# Fitting two helices to a DUF4352 protein

Our target was a DUF4352 domain-containing protein from Lactobacillaceae: MKKGIYTGLMLASLTFGSALTTVVSTPDTTVQAKSVLKKTFKVGKTATYKGVSLKVNNFKYIEPGEYDLADDGNQFIVVNVTIKNKSRKSYDYNALYFKLNVNGNNKDMDAFPDSVSDLLESGTLDKGGSVTGNLVGEIKPGTKNPKLKMNVDVLDNSKNITFKLK

We began with this 84-residue minibinder: SYYDAIEIQFYENRIPAIESVLAEDIAELQALLAKGDLSDDEEKRIIELQVKIPGLQAKIADLKASFARQKVNAAKRAAAHALN

A model of the two together, with the target as the first chain:
């Protein structure tokens, strides 16, 4: 009876127990956190670092309007993102945590074209809170393989979540 | 613009906050280096601070460069929108 109970629990726990052992001792908890910073995510995927999730919903290119600041011949890339705080701590978000990576060079997402509404501002997300907003950067037409980077440690520039904008 | 003001306020708050962290870490490192018998934890802390401090200095430099660009761009946007 005792052995049969443990065997049954181990078989259910092997299903659970592989899931539980995988969850408890798994790379998912620790390696997912570290591997998130080493991965490049696709549009529509969700990346989570220390309970804070980033999703790039879509992106598009637009032309500068009459009063927009842009270098001659450049256009804007508009990236729509959702940030969700699943952590126990308040999370302060800001558009300035984001950079556009082009040909290995990082640029601020600091364009404010008149035609784009709902720009990602700044604010605080309590546990379970979320925000969706637009990030706008300036880009040369025909640029290959632009990437969005979000800095996830305000004291360490090397810690970023990365999305390819394809 | 409204978004320019938000970004200016971000840099004005963030740069001094990180400079304060840097100053505290430098003071802690100096105190540990001046101390005689160090525990294993104190020796580990010295190594951590010696890595962390240059990273904070680099972060501050990057933020100051971004702030300088943001101020120039804010002025250019204001000028572009001031036309009759």
């Amino acid at each position: 009876m005792k052995k049969g109970i443990y065997t049954g629990l181990m078989l259910a726990s092997l299903t659970f127990g592989s899931a539980l052992t995988t969850v408890v001792s798994t790379p998912d908890t620790t390696v997912q956190a570290k591997s998130v910073l080493k991965k490049t995510f696709k549009v529509g995927k969700t990346a989570t670092y220390k309970g804070v999730s980033l999703k790039v919903n879509n992106f598009k290119y637009i032309e500068p309007g009459e009063y927009d600041l842009a270098d001659d011949g450049n256009q804007f890339i508009v990236v729509n993102v959702t940030i969700k705080n699943k952590s126990r701590k308040s999370y302060d978000y800001n558009a300035l945590y984001f950079k556009l990576n082009v040909n290995g060079n990082n640029k601020d997402m600091d364009a404010f074209p008149d035609s784009v509404s709902d720009l990602l501002e700044s604010g605080t997300l309590d546990k379970g809170g979320s925000v969706t907003g637009n990030l706008v950067g300036e880009i040369k037409p025909g640029t290959k393989n632009p990437k969005l980077k979000m800095n996830v440690d305000v004291l360490d520039n090397s810690k970023n979540i990365t999305f390819k904008l394809k | 613009s409204y978004y320019d003001a938000i970004e200016i306020q971000f840099y004005e708050n963030r740069i001094p906050a990180i400079e304060s962290v840097l100053a505290e870490d430098i003071a802690e490192l100096q105190a540990l280096l001046a101390k005689g018998d160090l525990s294993d934890d104190e020796e580990k802390r010295i190594i951590e601070l010696q890595v962390k401090i240059p990273g904070l200095q680099a972060k501050i430099a990057d933020l100051k460069a971004s702030f300088a660009r943001q101020k120039v761009n804010a002025a250019k946007r204001a000028a572009a929108h001031a036309l009759n």

Let's look at the site, which was mostly loops. The binder's first helix lay against target Leu96, Phe112 and Glu121, while its second ran past target Asn157 and Asp108 toward Leu69 and Tyr67. Every structure and outcome here is a model's prediction, plausible but never measured. Each mutant was compared with its parent, the best design so far.

## Around target Phe112, Leu96 and Glu121

Take Y2F, E7R and H81R first. Binder Tyr2 had hydrogen-bonded to target Glu121, Glu7 had touched target Leu96 and Phe112, and His81 had met target Tyr67 and Asp114. For this mutant, the predicted strength of binding shrank sharply. No reliable placement emerged. Phenylalanine lacks tyrosine's hydrogen-bonding hydroxyl, but we couldn't blame any single mutation.

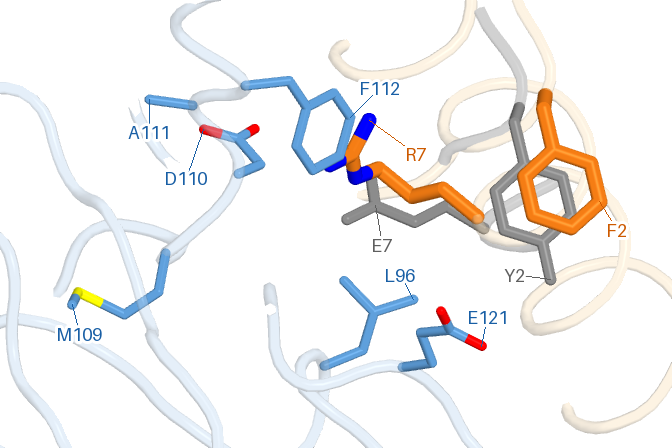
E7R and Y2F near target Leu96, Phe112 and Glu121, with old side chains gray, new ones orange and target residues blue. Each close-up shows one of several predicted models, with close polar atoms joined by dashes; some don't hold up in repeat predictions, and the text doesn't count them.

Next came Y11M, R14Y and S66Y. Binder Tyr11 had rested on target Leu96, while Arg14 and Ser66 had hydrogen-bonded to target Tyr97 and Asp108, respectively. Modelled binding, given these mutations, dropped steeply. The binder's position became uncertain, perhaps because the tyrosines couldn't reproduce those polar contacts.

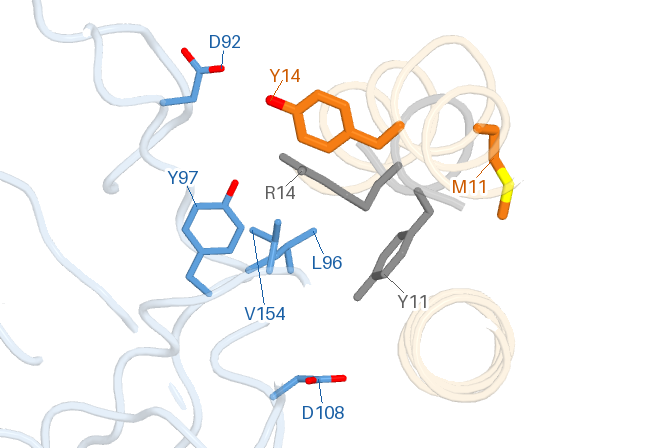
R14Y and Y11M near target Leu96, Tyr97 and Val154.

I6Y and N73V replaced residues lying against target Glu121 and Leu69, respectively. Predicted binding afterward: much reduced, tentatively. There was no dependable complex to inspect, though a ring in place of isoleucine may have crowded the interface.

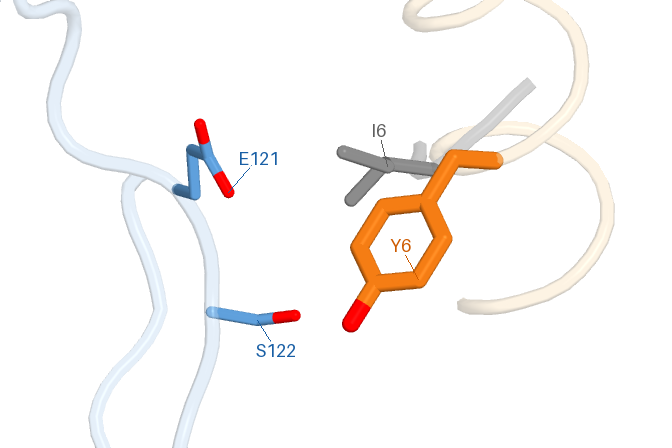
I6Y beside target Glu121 and Ser122.

Now consider E7R with A80L. Binder Glu7 had sat against target Leu96 and Phe112, and Ala80 had only grazed target Tyr67. For this mutant, the computed strength of binding grew greatly, and it became the parent.

The binder shifted. Arg7 kept both neighbours and hydrogen-bonded to the backbone of target Met109, while Leu80 reached target Leu69. Arginine can donate a hydrogen bond to a backbone carbonyl, which glutamate cannot, and leucine offers more nonpolar surface than alanine. Either could have helped, although E7R hadn't been enough alongside Y2F and H81R.

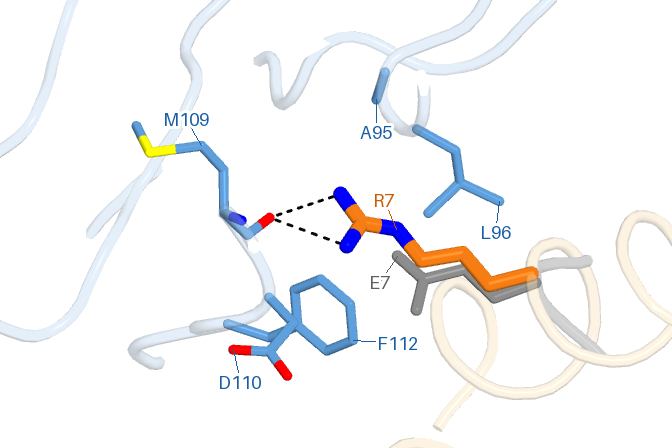
E7R among target Leu96, Met109 and Phe112.

Then came Y2H, F10L and H81M. Binder Phe10 had covered target Asn94, Leu96 and Tyr97, while Tyr2 and His81 had hydrogen-bonded to target Glu121 and Asp114. Expected binding dropped a long way. Without a credible arrangement, we couldn't separate the loss of the phenyl ring from changes to those hydrogen bonds.

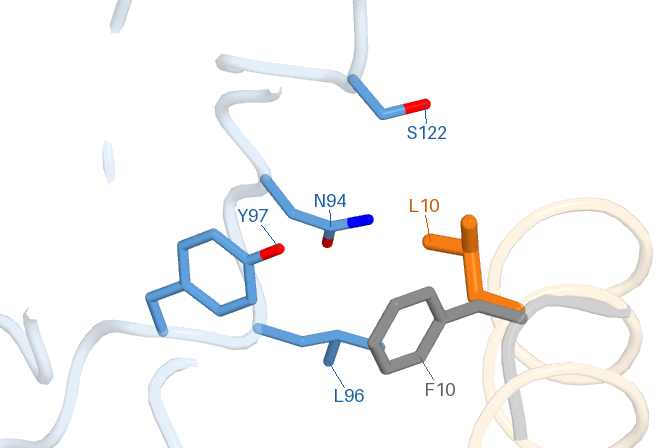
F10L facing target Asn94, Leu96 and Tyr97.

## The flanks at target Leu155 and Tyr67

What about A17Y and N84Q? Binder Ala17 had no consistent partner, and Asn84 had made a backbone hydrogen bond to target Tyr67. Predicted binding after this pair: improved, tentatively. Both were carried forward.

Tyr17 just brushed target Leu155, and Gln84 lay against target Tyr67. Binder Arg14 also reached target Val154, and Leu83 met target Tyr67, while His81 lost that contact and its hydrogen bond to target Asp114. Better packing on the flanks may have outweighed those losses.

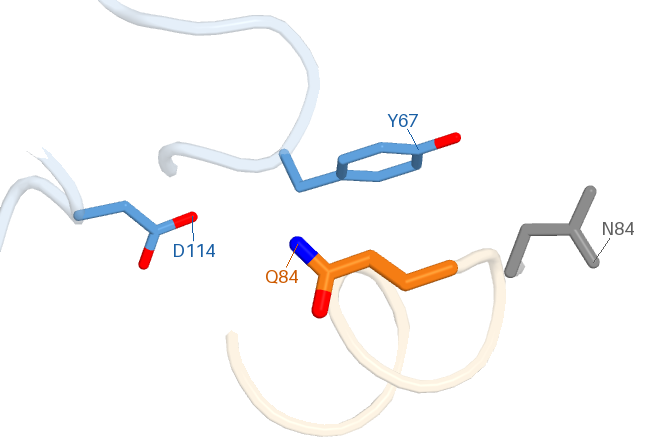
N84Q beside target Tyr67 and Asp114.

R14K and Y17R followed. Binder Arg14 had engaged target Tyr97 and Val154, with Tyr17 at the edge of target Leu155. For this mutant, the modelled strength of binding shrank severely. No convincing fit remained. Possibly the shorter lysine missed arginine's contacts, or the extra charge suited this greasy patch poorly.

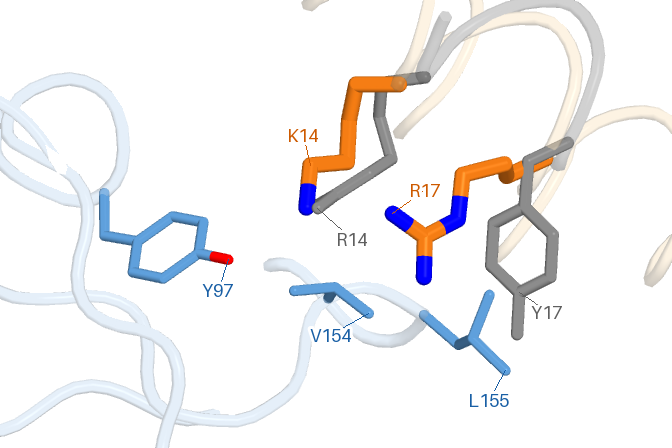
R14K and Y17R near target Tyr97, Val154 and Leu155.

V21K, R77V and Q84V involved both flanks. Binder Val21 had touched target Leu155, and Gln84 target Tyr67. Arg77 had spanned target Leu69 and Phe112 and hydrogen-bonded to the backbone of target Asp110. Computed binding, given these mutations, dropped heavily, leaving the placement unresolved. Valine has neither arginine's reach nor its polar tip, and lysine brought charge toward a leucine, so either was a plausible cause.

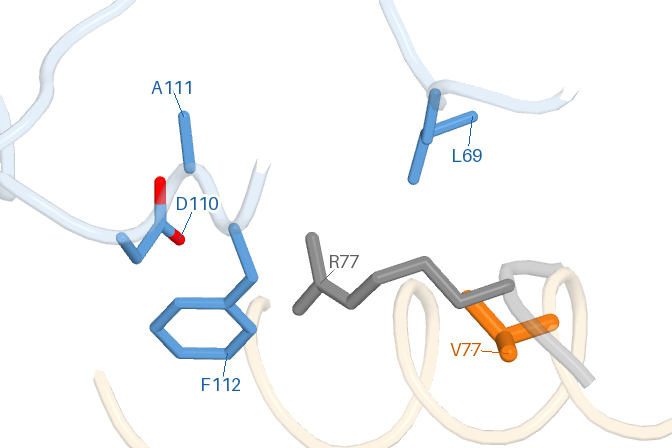
R77V near target Leu69, Asp110 and Phe112.

## Along the second helix and beyond the contact face

In S66H with N73Y, rings replaced a serine hydrogen-bonded to target Asp108 and an asparagine touching target Leu69. Modelled binding afterward: greatly reduced, tentatively.

His66 lay against target Lys99, Lys107 and Asp108 without that hydrogen bond, and Tyr73 only skimmed the target. The binder moved, losing Arg69's salt bridge to target Asp108 and Asp4's contact with target Phe112. The added bulk probably displaced it.

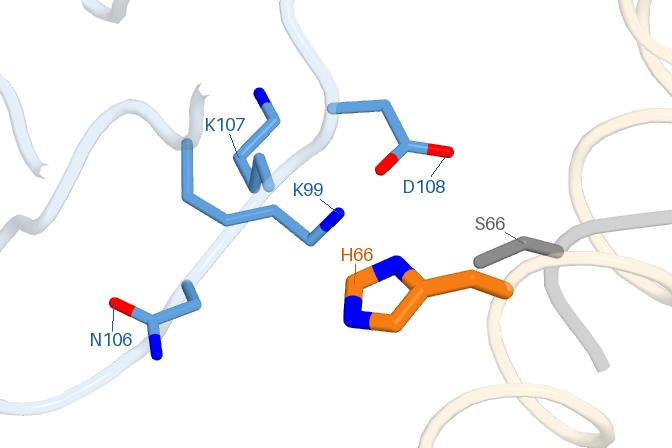
S66H among target Lys99, Lys107 and Asp108.

D37E changed a binder loop residue with no regular partner, and L83M accompanied it at a position touching target Tyr67. For this mutant, the predicted strength of binding persisted, and the parent stayed. Glu37 remained unengaged and Met83 kept the contact, as we might expect from conservative swaps.

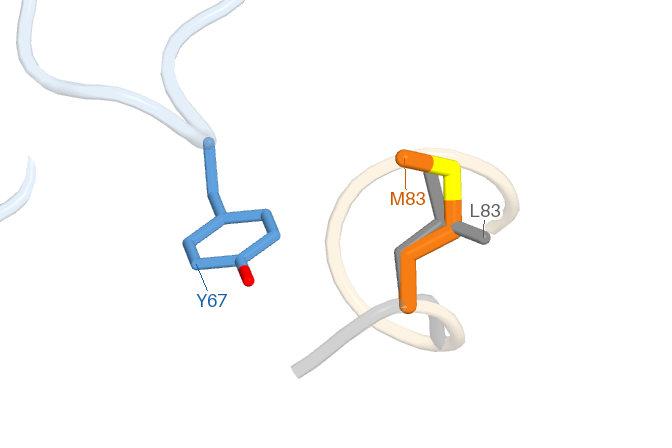
L83M beside target Tyr67.

L33F and E42Q altered a residue in each helix, neither in lasting contact with the target. Expected binding stayed level, so neither was kept. Both positions remained outside the interface, which likely explains the result, although binder Gln84 gained a hydrogen bond to target Asp114.

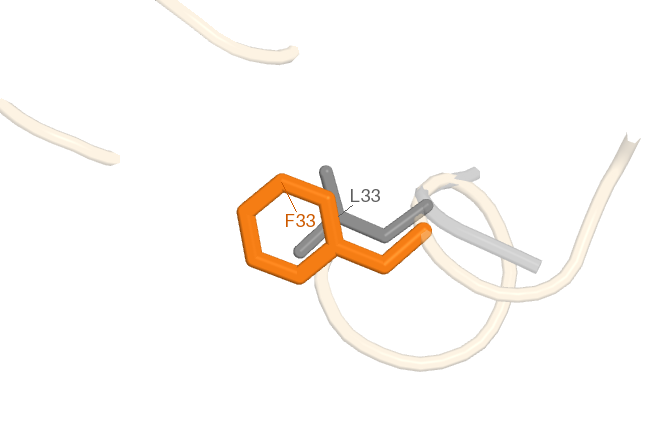
L33F, with no target residue close enough to draw.

## Facing target Asn94 and Val154

Now take F10N, R14L and I47A. Binder Phe10 had lain across target Asn94, Leu96 and Tyr97. Arg14 had hydrogen-bonded to that tyrosine and touched target Val154, while Ile47 had no steady partner. Predicted binding after these mutations: improved, tentatively. This became the parent.

Asn10 hydrogen-bonded to target Asn94 and Ser122 while still touching target Leu96. Leu14 gave up the hydrogen bond but stayed against target Val154, and Ala47 remained uninvolved. Elsewhere, binder Tyr3 bonded to the backbone of target Leu119, Ile6 and His81 recovered earlier interactions, and Arg7 left target Leu96.

The likely lesson was to match an amide to polar neighbours and a leucine to a nonpolar one. Leucine at position 10 couldn't have made those bonds, and tyrosine or lysine at 14 carried polar tips. Still, none of these mutations was tested alone.

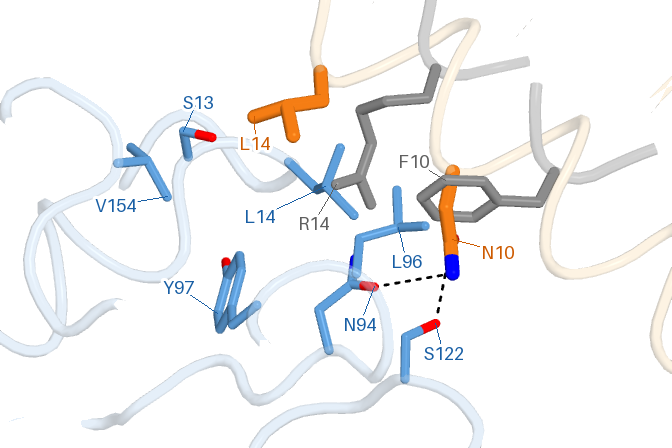
F10N and R14L near target Asn94, Leu96, Ser122 and Val154.

## The termini and the rim

S1F and Q84M changed the binder's ends, where Ser1 had grazed target Phe112 and Gln84 had rested on target Tyr67. For this mutant, the computed strength of binding persisted, and the parent remained. Phe1 settled against target Phe112 and Met84 kept its partner, suggesting that greasier termini added little.

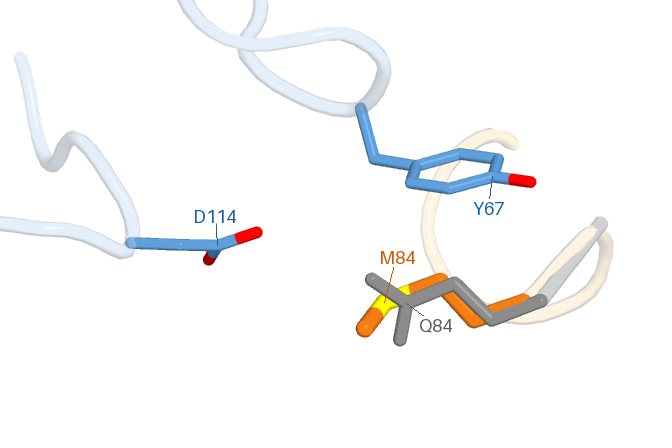
Q84M near target Tyr67 and Asp114.

Y2H returned, now with N13D. Binder Tyr2 had both touched and hydrogen-bonded to target Glu121, while Asn13 had no consistent contact. Modelled binding stayed level, and neither was adopted. His2 preserved the hydrogen bond and Asp13 stayed free, so tyrosine's packing appeared dispensable in this parent.

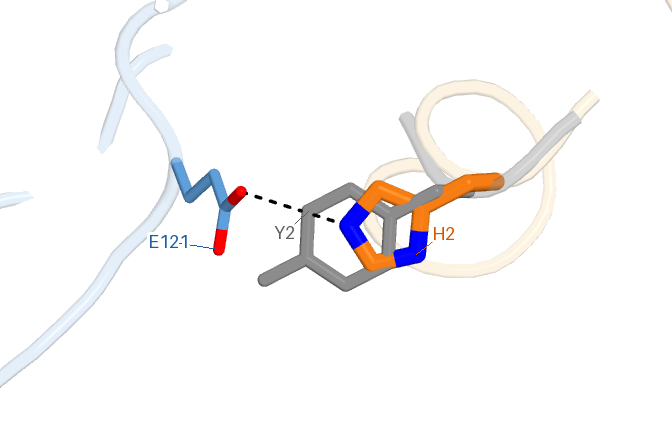
Y2H beside target Glu121.

Consider Y17F, I18M and K59E. Binder Tyr17 had by now reached target Phe16, Ile18 had touched target Leu155, and Lys59 had hydrogen-bonded to target Asn151 and Asn157. Predicted binding afterward: unchanged, tentatively, with the parent retained. Phe17 brushed target Val154 and Leu155, Met18 met that valine, and Glu59 bonded to the backbone of target Asn157. Having uncharged partners may have made the charge reversal tolerable.

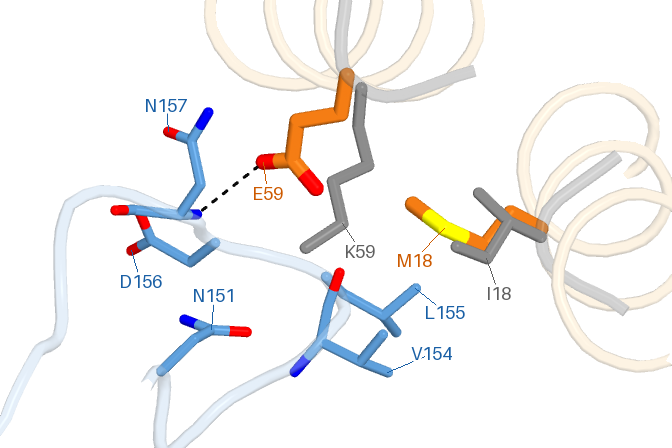
K59E and I18M near target Asn151, Val154, Leu155 and Asn157.

Y2V and L80I replaced the tyrosine bonded to target Glu121 and the leucine against target Tyr67 and Leu69. For this mutant, the expected strength of binding persisted, and the parent stood. Val2 lost contact, while Ile80 kept both neighbours. Binder Arg7 formed a salt bridge with target Glu121 and, like Leu14, reached target Leu96, though Leu83 left target Tyr67. The gains may have balanced the losses.

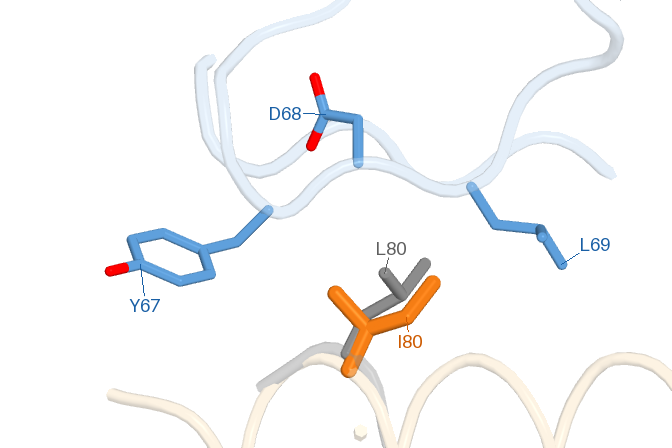
L80I beside target Tyr67 and Leu69.

## What this target wants from a binder

The best design carried E7R, F10N, R14L, A17Y, I47A, A80L and N84Q. It had a confidently modelled interface and was predicted to bind far better than the start.

Here is its sequence: SYYDAIRIQNYENLIPYIESVLAEDIAELQALLAKGDLSDDEEKRIAELQVKIPGLQAKIADLKASFARQKVNAAKRAALHALQ

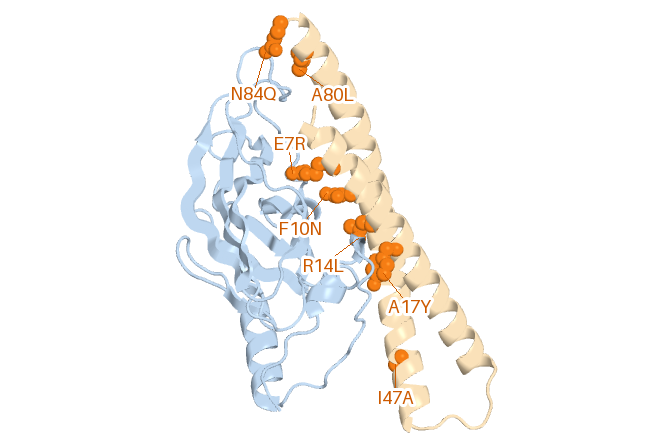
The final complex, with the target pale blue, the binder pale orange and side chains that differ from the start as orange spheres.

So what did the predictions favor? On the first helix, they favored arginine at 7 reaching the backbone of target Met109, a small amide at 10 for target Asn94 and Ser122, and nonpolar side chains at 14, 18 and 21 for target Val154 and Leu155, with an aromatic at 17. On the second, they favored a branched hydrophobe at 80 against target Tyr67 and Leu69, alongside the existing Arg77 and compact polar residues at 66 and 73.

Binder positions 1, 2, 59, 83 and 84 allowed some variety. Remembering that mutations always came in groups, the predictions argued against bulky rings at 6, 66 and 73, positive charge at 17 and 21, and a short side chain at 77.